Reshaping a nanobody against a YdhG-like protein

The target is a YdhG-like domain-containing protein from Actinomycetes, or possibly one domain of it: MAATGLRGPRRREAIVSATQFDTVKEYLDSFPDDVAEVLRQVQDRIRAAAPGADEVISYGIPTMRLEGRNLVHFAGWRHHVSIYPVPDDVSSLEPEIDRYLAGRGTLKLPLSEPMPLELIEKVAHLLVAQNTR

The starting binder is a nanobody of 116 residues: EVQLVESGGGLVQAGGSLRLFCAASGFTLSFYNIAWLRQAPGKRREWVALIFGDEMRGYADSVKDRFTISRDNAKNTVSLQMNSLKPEDTAIYFCARIRGNEPSLWGQGTQVTVSS

Structure prediction before any mutation:
């Protein structure tokens, strides 16, 4: 990952070389300070929706596990934050969520804009609700 | 109907290369996270590579820098390029669609055998 990817000119698609991290803290600390702060804010909002969730690295990225099952993943990219998965029913979050949907599997949240932390927390609440069925 | 079909497996000498393909019918691959998993004789099925809807890719440590997962949206396929193959890469390789955080659909698998 280029050290200046958030500030330098966007040349072309950057291939993120995933360093294997043992903990979510190590993962977050590997980013530039401004991106790491955004990722911690995302982490905090997911924590708020899922108190008691375990935080692990799964598939190479931060993962919240609830009752032994993966609940949600989040990851930093060069120009965006991703959240996986998208809840099965997001109708209560429309139309705001629509612009962030990347298919059925991903919320793609640009780093060039204020992070929609309230929406992220609502998404996490929906994932908790569908996961406790 | 909805299915995944793996192909491209075979017998290869250590140090060689293979490319596996996973073709989807009945659904759009780019809407889902797609994984390659493998199961060696007498072992548990383990993940190998994952491609997300935003094209982020993850790899198991044992295959990092040797394997590359790719998606071709026009062909509705995912591929796994496997280079510098080792005997321990011998396994049945499966393509899986991930919904939520769990595999929701698997193919039948394709055998890869790496001889020394």
């Amino acid at each position: 990952m280029a050290a200046t990817g958030l500030r330098g000119p966007r040349r072309r698609e950057a291939i993120v070389s995933a360093t294997q991290f043992d903990t979510v803290k190590e993962y977050l600390d590997s980013f530039p300070d401004d991106v790491a702060e955004v990722l911690r804010q995302v982490q905090d909002r997911i924590r708020a929706a899922a108190p008691g969730a375990d935080e692990v690295i799964s598939y190479g990225i931060p993962t919240m596990r609830l009752e032994g099952r993966n609940l949600v993943h989040f990851a930093g990219w060069r120009h965006h934050v991703s959240i996986y998965p998208v809840p099965d029913d997001v109708s209560s979050l429309e139309p705001e969520i629509d612009r962030y949907l990347a298919g059925r599997g991903t919320l793609k949240l640009p780093l060039s804009e204020p992070m929609p932390l309230e929406l992220i927390e609502k998404v996490a609440h929906l994932l908790v609700a569908q996961n406790t069925r | 109907e909805v299915q995944l079909v793996e192909s491209g497996g075979g017998l290869v000498q250590a140090g060689g290369s293979l490319r596996l393909f996973c073709a989807a019918s009945g659904f759009t691959l780019s809407f889902y996270n797609i994984a390659w998993l493998r199961q060696a004789p007498g072992k548990r099925r383990e993940w190998v590579a994952l491609i997300f809807g935003d094209e982020m890719r993850g790899y198991a440590d044992s295959v990092k820098d040797r394997f590359t997962i790719s998606r071709d949206n026009a062909k509705n396929t995912v591929s796994l390029q496997m280079n510098s193959l080792k005997p321990e890469d011998t396994a049945i390789y499966f393509c899986a669609r991930i919904r939520g955080n769990e595999p929701s659909l698997w193919g039948q698998g394709t055998q890869v055998t790496v001889s020394s």

The site includes the target's strand residues Ile61, His80, Ser82 and Tyr84, its loop residues Tyr59 and Trp77, and a loop from Ala102 to Thr106. The binder's first recognition loop, CDR1, meets target Arg104 and Gly105, CDR2 covers the strands, and CDR3 reaches target Asn70, Pro85 and Asp88. Numbering is sequential along each chain and follows no antibody scheme.

All structures and effects on binding here are computed, and none is measured. Each round alters the baseline, meaning the best design so far.

1. What does F31E do, putting an acid in place of a CDR1 ring? Prediction: the change is neutral. Binder Glu31 keeps the backbone hydrogen bond to target Arg104 but loses the one to Gly105. Since the position bonds through its main chain, the ring may be dispensable. The starting design remains the baseline.

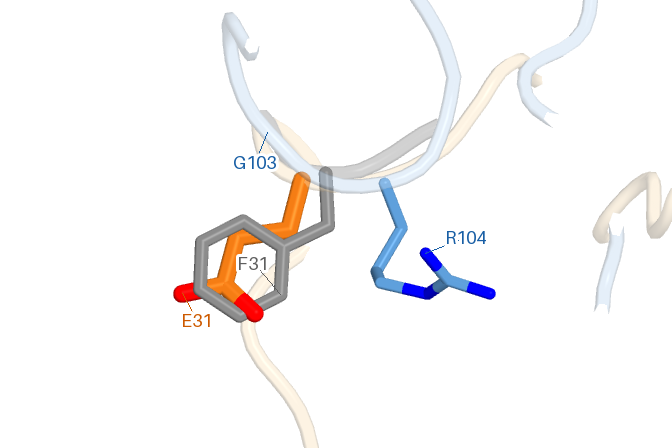
F31E near target Gly103 and Arg104, with the old side chain gray, the new one orange and target residues blue. Throughout, dashed lines are the polar contacts of just the one model drawn; the discussion ignores those that don't recur across predictions.

2. How does the binder respond to the larger side chains of N33K and L50W? Prediction: computed binding goes down sharply. In the baseline, binder Asn33 grazes target Tyr84, Gly105 and Thr106, while binder Leu50 rests on target Tyr59. The variant has no reliable pose, so crowding is only a guess, and neither change can be singled out.

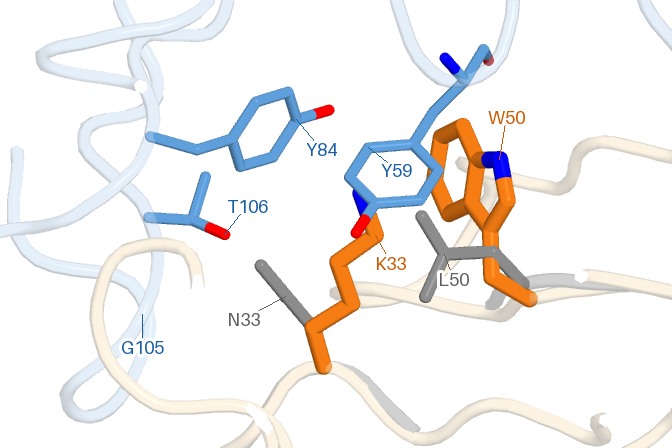
N33K and L50W overlaid on the baseline pose, with target Tyr59, Tyr84, Gly105 and Thr106.

3. What follows when G53T adds a side chain in CDR2? Prediction: the variant outperforms the baseline in silico. Binder Gly53 only brushes target Thr106, whereas Thr53 hydrogen-bonds to that residue and to the backbone at target Ala102 and Thr106, and lies against Gly105. A small side chain with a hydroxyl appears to suit this loop's polar groups. G53T is carried forward.

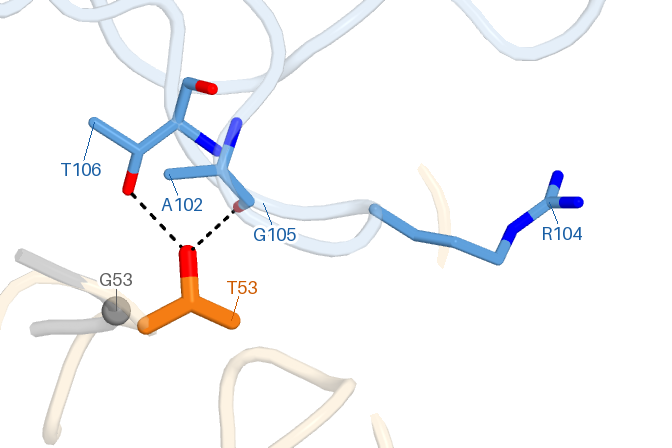
G53T beside target Ala102, Arg104, Gly105 and Thr106.

4. What if N33D adds a charge while F52Q trades a ring for an amide? Prediction: the pair is strongly deleterious. Binder Asn33 now hydrogen-bonds to the backbone of target Gly105, and binder Phe52 sits against target Tyr84. The variant cannot be placed with confidence. Aspartate lacks asparagine's side-chain donor and glutamine is less hydrophobic than phenylalanine, so either could be responsible.

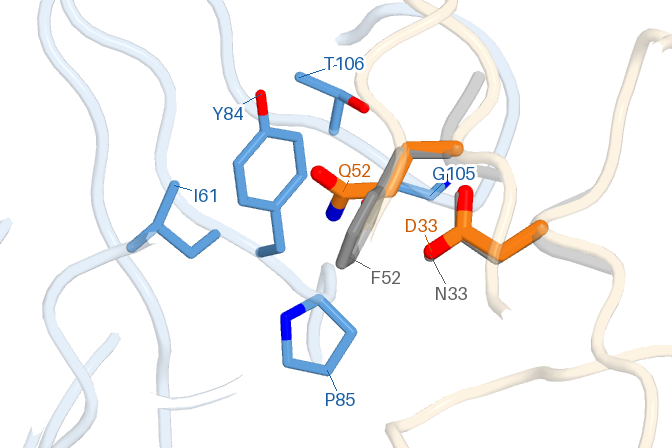
N33D and F52Q overlaid on the baseline pose, near target Ile61, Tyr84 and Gly105.

5. How does CDR1 fare with neighbouring serines, Y32S and N33S? Prediction: the variant is far inferior by the score. Binder Tyr32 leans on target Arg104 and binder Asn33 holds target Gly105, but neither serine keeps a lasting contact. The pose shifts, and binder Phe31, Thr53 and Asp54 lose hydrogen bonds to target Arg104, Ala102 and Trp77, respectively. The original pair probably helps position the binder.

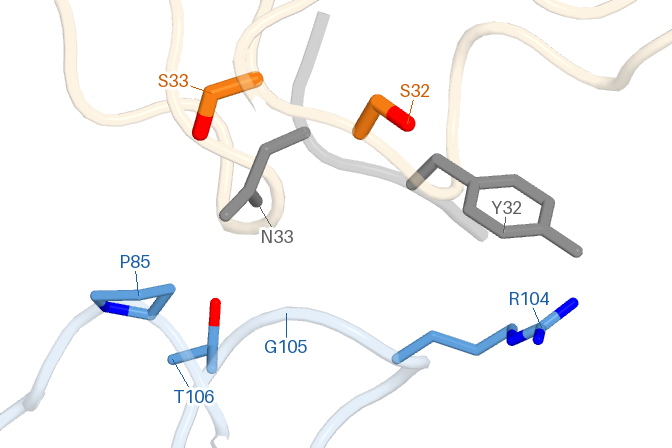
Y32S and N33S with target Pro85, Arg104, Gly105 and Thr106.

6. What comes of D54E and Y59W, which keep an acid and an aromatic but enlarge both? Prediction: modelled affinity decreases greatly. Binder Asp54 hydrogen-bonds to target Trp77, Ser82 and Tyr84, while binder Tyr59 scarcely reaches the target's own Tyr59. No dependable pose emerges. A longer acid may overshoot its partners, although the tryptophan could also be at fault.

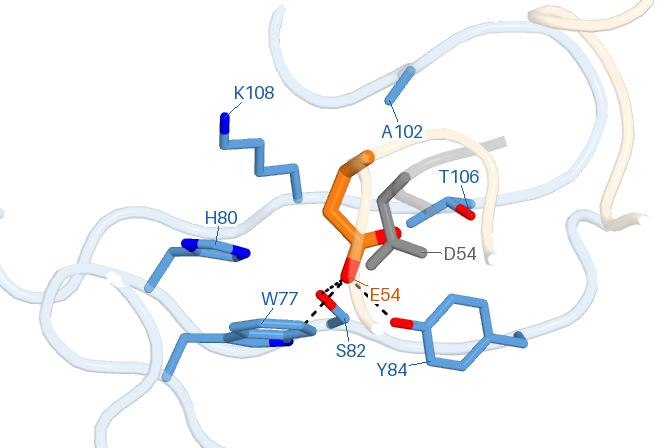
D54E among target Trp77, His80, Ser82, Tyr84 and Thr106.

7. What happens when F52Y, R57G, R99A and G100A alter CDR2 and CDR3 together? Prediction: the variant underperforms badly in silico. In the baseline, binder Arg99 forms a salt bridge with target Asp88, which the backbone of binder Gly100 also bonds. Binder Phe52 meets target Tyr84, and binder Arg57 skims target Tyr59. Losing the salt bridge may matter, but the new pose is uncertain and the causes cannot be separated.

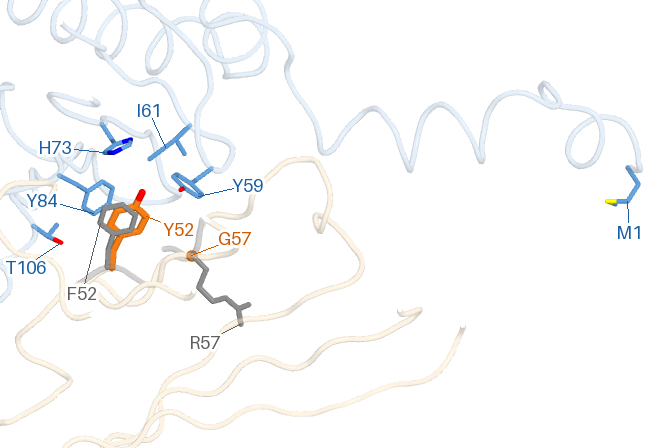
F52Y and R57G with target Tyr59, Ile61, His73 and Tyr84.

8. How does an aliphatic side chain compare with an aromatic one in F52L? Prediction: computed binding is about level. Binder Leu52 still lies against target Tyr84, suggesting that no ring is required. Binder Tyr32 and Asn33 gain hydrogen bonds to target Arg104 and Thr106, respectively, while binder Asp54 lets go of target Trp77. These shifts may cancel, and the baseline keeps Phe52.

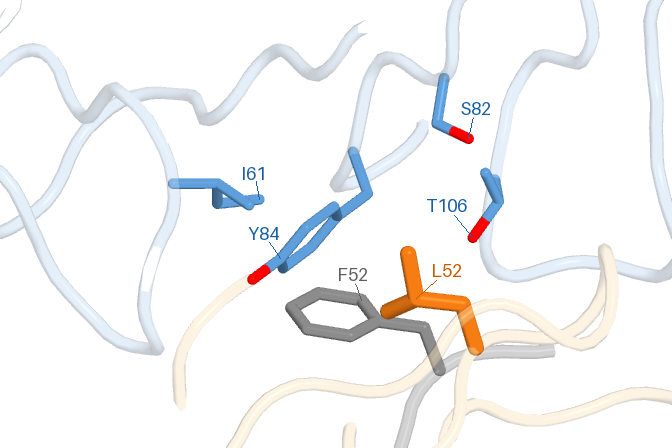
F52L beside target Ile61, Ser82, Tyr84 and Thr106.

9. What does a positive charge in CDR3, G100K, bring? Prediction: expected affinity decreases. Binder Lys100 forms a salt bridge with target Asp88, replacing glycine's backbone hydrogen bond. Meanwhile binder Asp54 and Met56 gain contact with target His80 but lose target Trp77 and Ile61, respectively. The new charge pair may not repay the lost backbone bond and the rearrangement in CDR2.

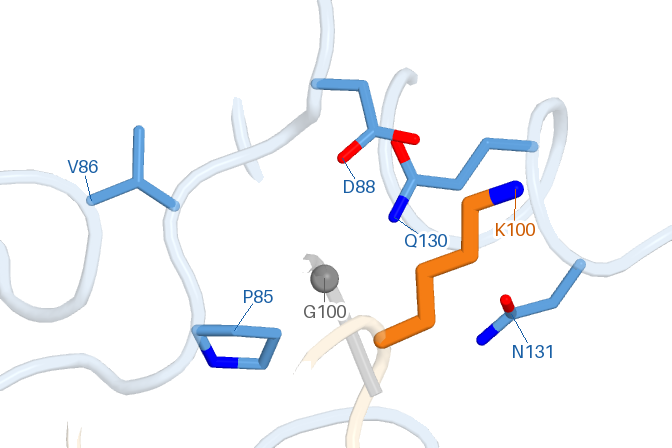
G100K near target Pro85, Val86 and Asp88.

10. Where does the combination F31E, I34M, M56G and R57K lead? Prediction: it is superior by the score. Binder Glu31 keeps its backbone bond to target Arg104 and now rests against that residue. Binder Gly56 gives up methionine's packing with target Ile61, Trp77 and Tyr84, Lys57 hardly reaches the target, and position 34 has no stable contact before or after. Binder Asp54 swaps a hydrogen bond from target Trp77 to His80. The contacts do not clearly explain the gain, and all four changes enter the baseline together.

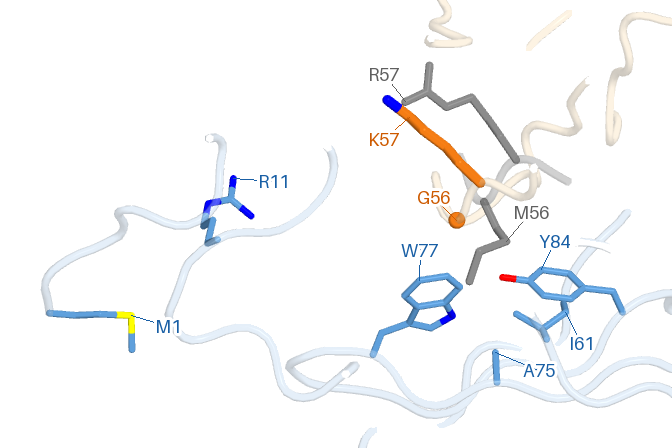
M56G and R57K with target Ile61, Ala75, Trp77 and Tyr84.

11. What does F52L do on this baseline, accompanied by E55D? Prediction: computed binding goes up. Binder Leu52 keeps target Tyr84 and releases Ile61, while neither acid at binder position 55 makes a steady contact. Binder Asn33 gains a hydrogen bond to target Thr106, and binder Asp54 settles against target His80 while losing its bond to Tyr84. F52L alone is neutral in round 8, so the gain may depend on Asp55 or on the altered surroundings. Both changes are kept.

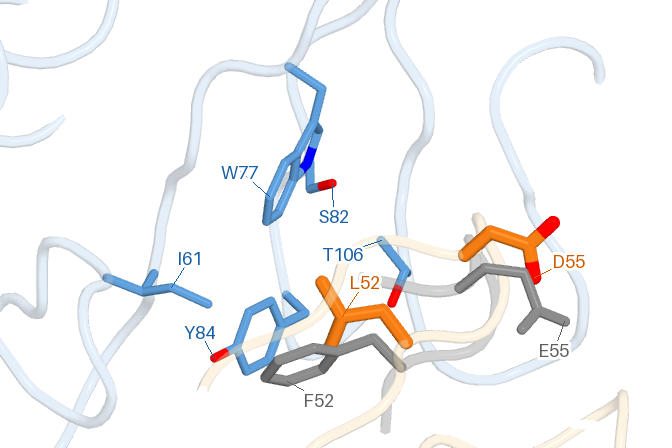
F52L and E55D with target Ile61, Trp77, Ser82, Tyr84 and Thr106.

12. What is the effect of trimming that leucine with L52A? Prediction: the change is strongly deleterious. Binder Ala52 still touches target Tyr84, but binder Glu31 and Asp54 stop packing against target Arg104 and His80, respectively. A methyl group probably fills too little of the space that leucine or phenylalanine occupies.

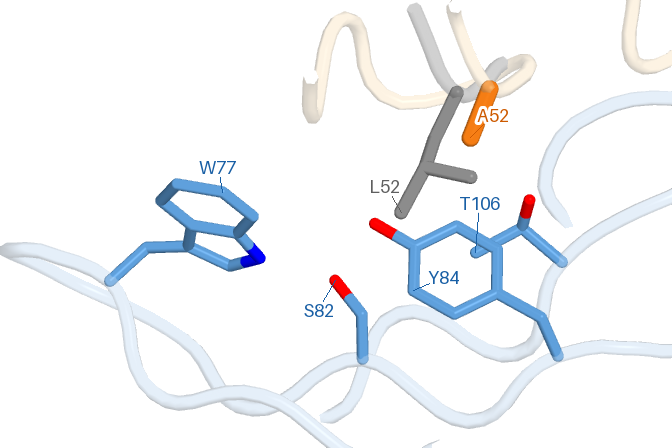
L52A beside target Trp77, Ser82, Tyr84 and Thr106.

13. How do E31A, D54N, G58A and Y59N perform as a set? Prediction: modelled affinity decreases steeply. In the baseline, binder Asp54 hydrogen-bonds to target His80 and Ser82 and lies against Lys108. Binder Glu31 and Tyr59 bond backbone to backbone with target Arg104 and Tyr59, while binder Gly58 makes only glancing contact. Removing a negative charge beside a lysine is a plausible cost, but with several changes and no trustworthy pose it remains conjecture.

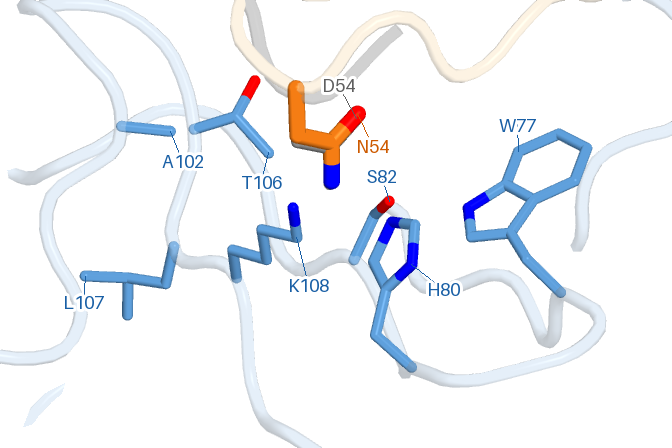
D54N overlaid on the baseline pose, near target His80, Ser82, Thr106 and Lys108.

14. And what of L52V, a size between alanine and leucine? Prediction: it is far inferior to the baseline by the score. Binder Val52 retains target Tyr84 and even adds Thr106, so the contacts do not explain the drop. Taken with alanine, leucine and phenylalanine, the result suggests that this position needs a hydrophobic side chain with at least leucine's reach.

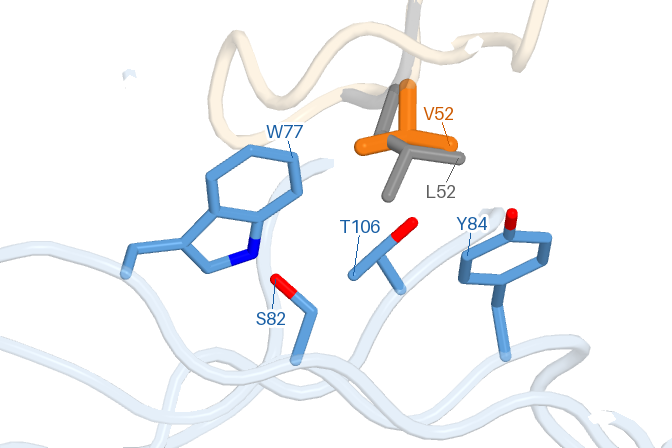
L52V beside target Trp77, Ser82, Tyr84 and Thr106.

15. What results from changing all three loops through Y32T, L52S, T53W and N101Y? Prediction: computed binding goes down a long way. Each replaced residue has a job in the baseline: binder Tyr32 bonds to target Arg104, binder Leu52 meets target Tyr84, and binder Thr53 holds target Ala102 and Thr106. Binder Asn101 hydrogen-bonds to target His73 and the backbone of Asn70. The variant finds no convincing pose, and either lost contacts or added bulk could be the cause.

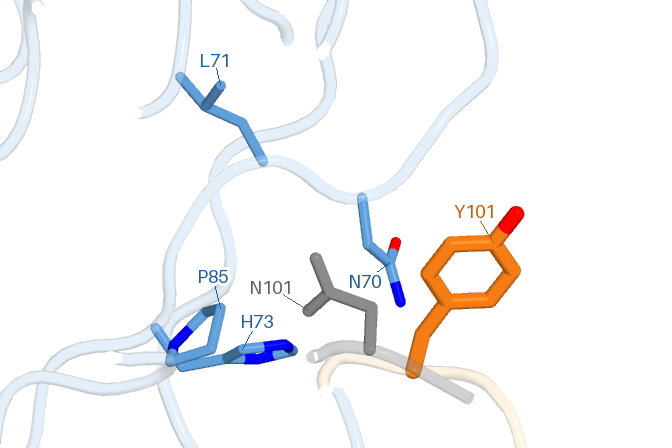
N101Y overlaid on the baseline pose, with target Asn70, Leu71, His73 and Pro85.

16. How does an arginine in CDR1, Y32R, affect matters? Prediction: the effect is roughly neutral. Binder Arg32 still lies along target Arg104, though it loses tyrosine's hydrogen bond and brings like charges close. Binder Glu31 stops packing there, while binder Asp61 gains a hydrogen bond to target Gln20. The retained packing and the new bond may offset the losses. Tyr32 stays.

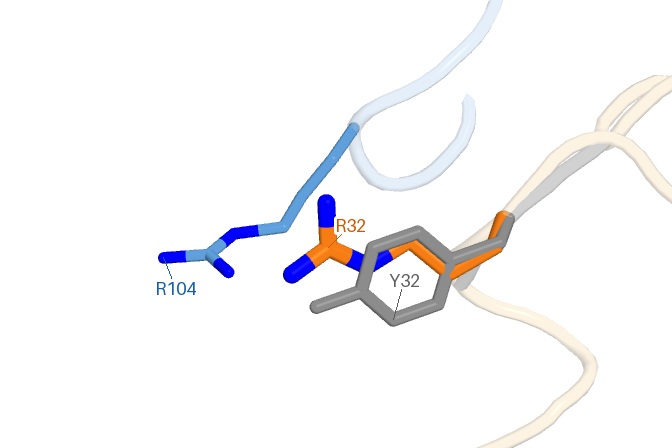
Y32R next to target Arg104.

17. What if two CDR2 glycines become hydrophobic, through G56M and G58F? Prediction: the variant underperforms in silico. Binder Met56 now reaches target Trp77 and His80, and binder Phe58 covers target Ile61 and Trp77, where the glycines make almost no contact. However, binder Asp54 loses its packing with target His80, as does binder Glu31 with target Arg104. The added bulk may disturb contacts worth more than those it supplies.

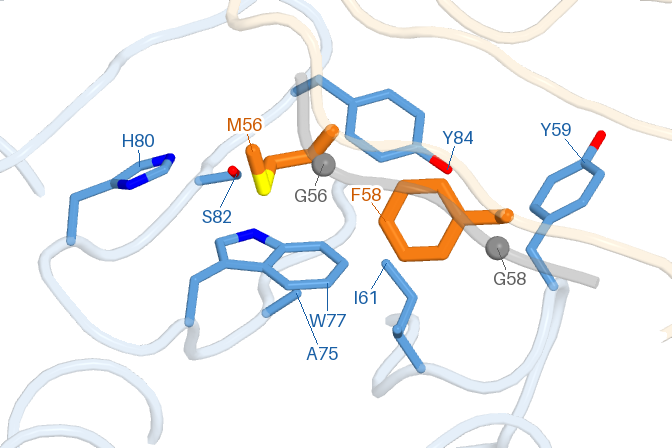
G56M and G58F with target Tyr59, Ile61, Trp77 and His80.

18. What happens when E31F and T53G restore two starting residues? Prediction: expected affinity is about unchanged. Binder Phe31 engages target Arg104 much as glutamate does, while binder Gly53 gives up the hydrogen bonds to target Ala102 and Thr106. Given round 3, the contacts do not explain why this costs so little. Threonine may matter less in this background, or phenylalanine may compensate. The baseline stands.

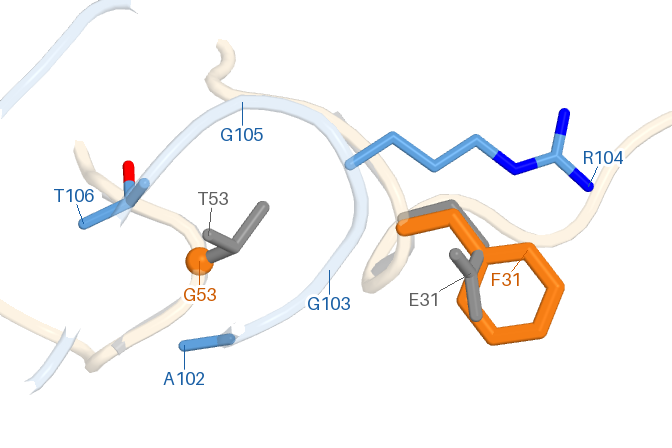
E31F and T53G along the target loop from Ala102 to Thr106.

The best design overall comes from round 11 and carries F31E, I34M, F52L, G53T, E55D, M56G and R57K. It is far superior to the start by the score, and its interface is predicted with confidence.

Its sequence is: EVQLVESGGGLVQAGGSLRLFCAASGFTLSEYNMAWLRQAPGKRREWVALILTDDGKGYADSVKDRFTISRDNAKNTVSLQMNSLKPEDTAIYFCARIRGNEPSLWGQGTQVTVSS

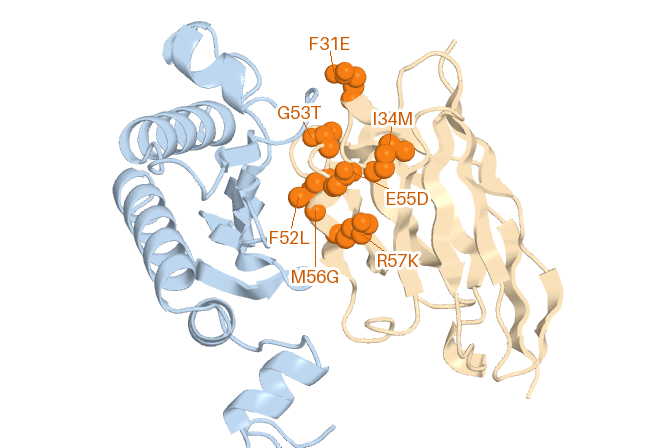
The final complex, with the target pale blue, the binder pale orange and side chains that differ from the start as orange spheres.

What, then, does this target want from a binder? In CDR2, the predictions favor a sizeable hydrophobic residue at position 52, leucine or phenylalanine, against target Tyr84. They favor keeping the short acid Asp54 among target His80, Ser82 and Lys108. Binder Thr53 supplies a hydroxyl to the target loop at Ala102 and Thr106, although its benefit seems to depend on context.

Around this core, the favored design places binder Tyr32 against target Arg104 and uses the small amides Asn33 and Asn101 to bond with the target backbone at Gly105 and Asn70. Binder position 31 bonds through its main chain and accepts phenylalanine or glutamate, and position 32 tolerates arginine. Binder Trp47 and Tyr59 meet target Tyr59. The case for binder Asn33, Asp54 and Asn101 is less direct than that for position 52, because they are only ever replaced alongside other residues.

The predictions most clearly disfavor shrinking binder position 52 to alanine or valine. They also weigh against lysine at 100, paired serines at 32 and 33, and bulky residues at 56 and 58 together, even where such a change adds a salt bridge or more packing.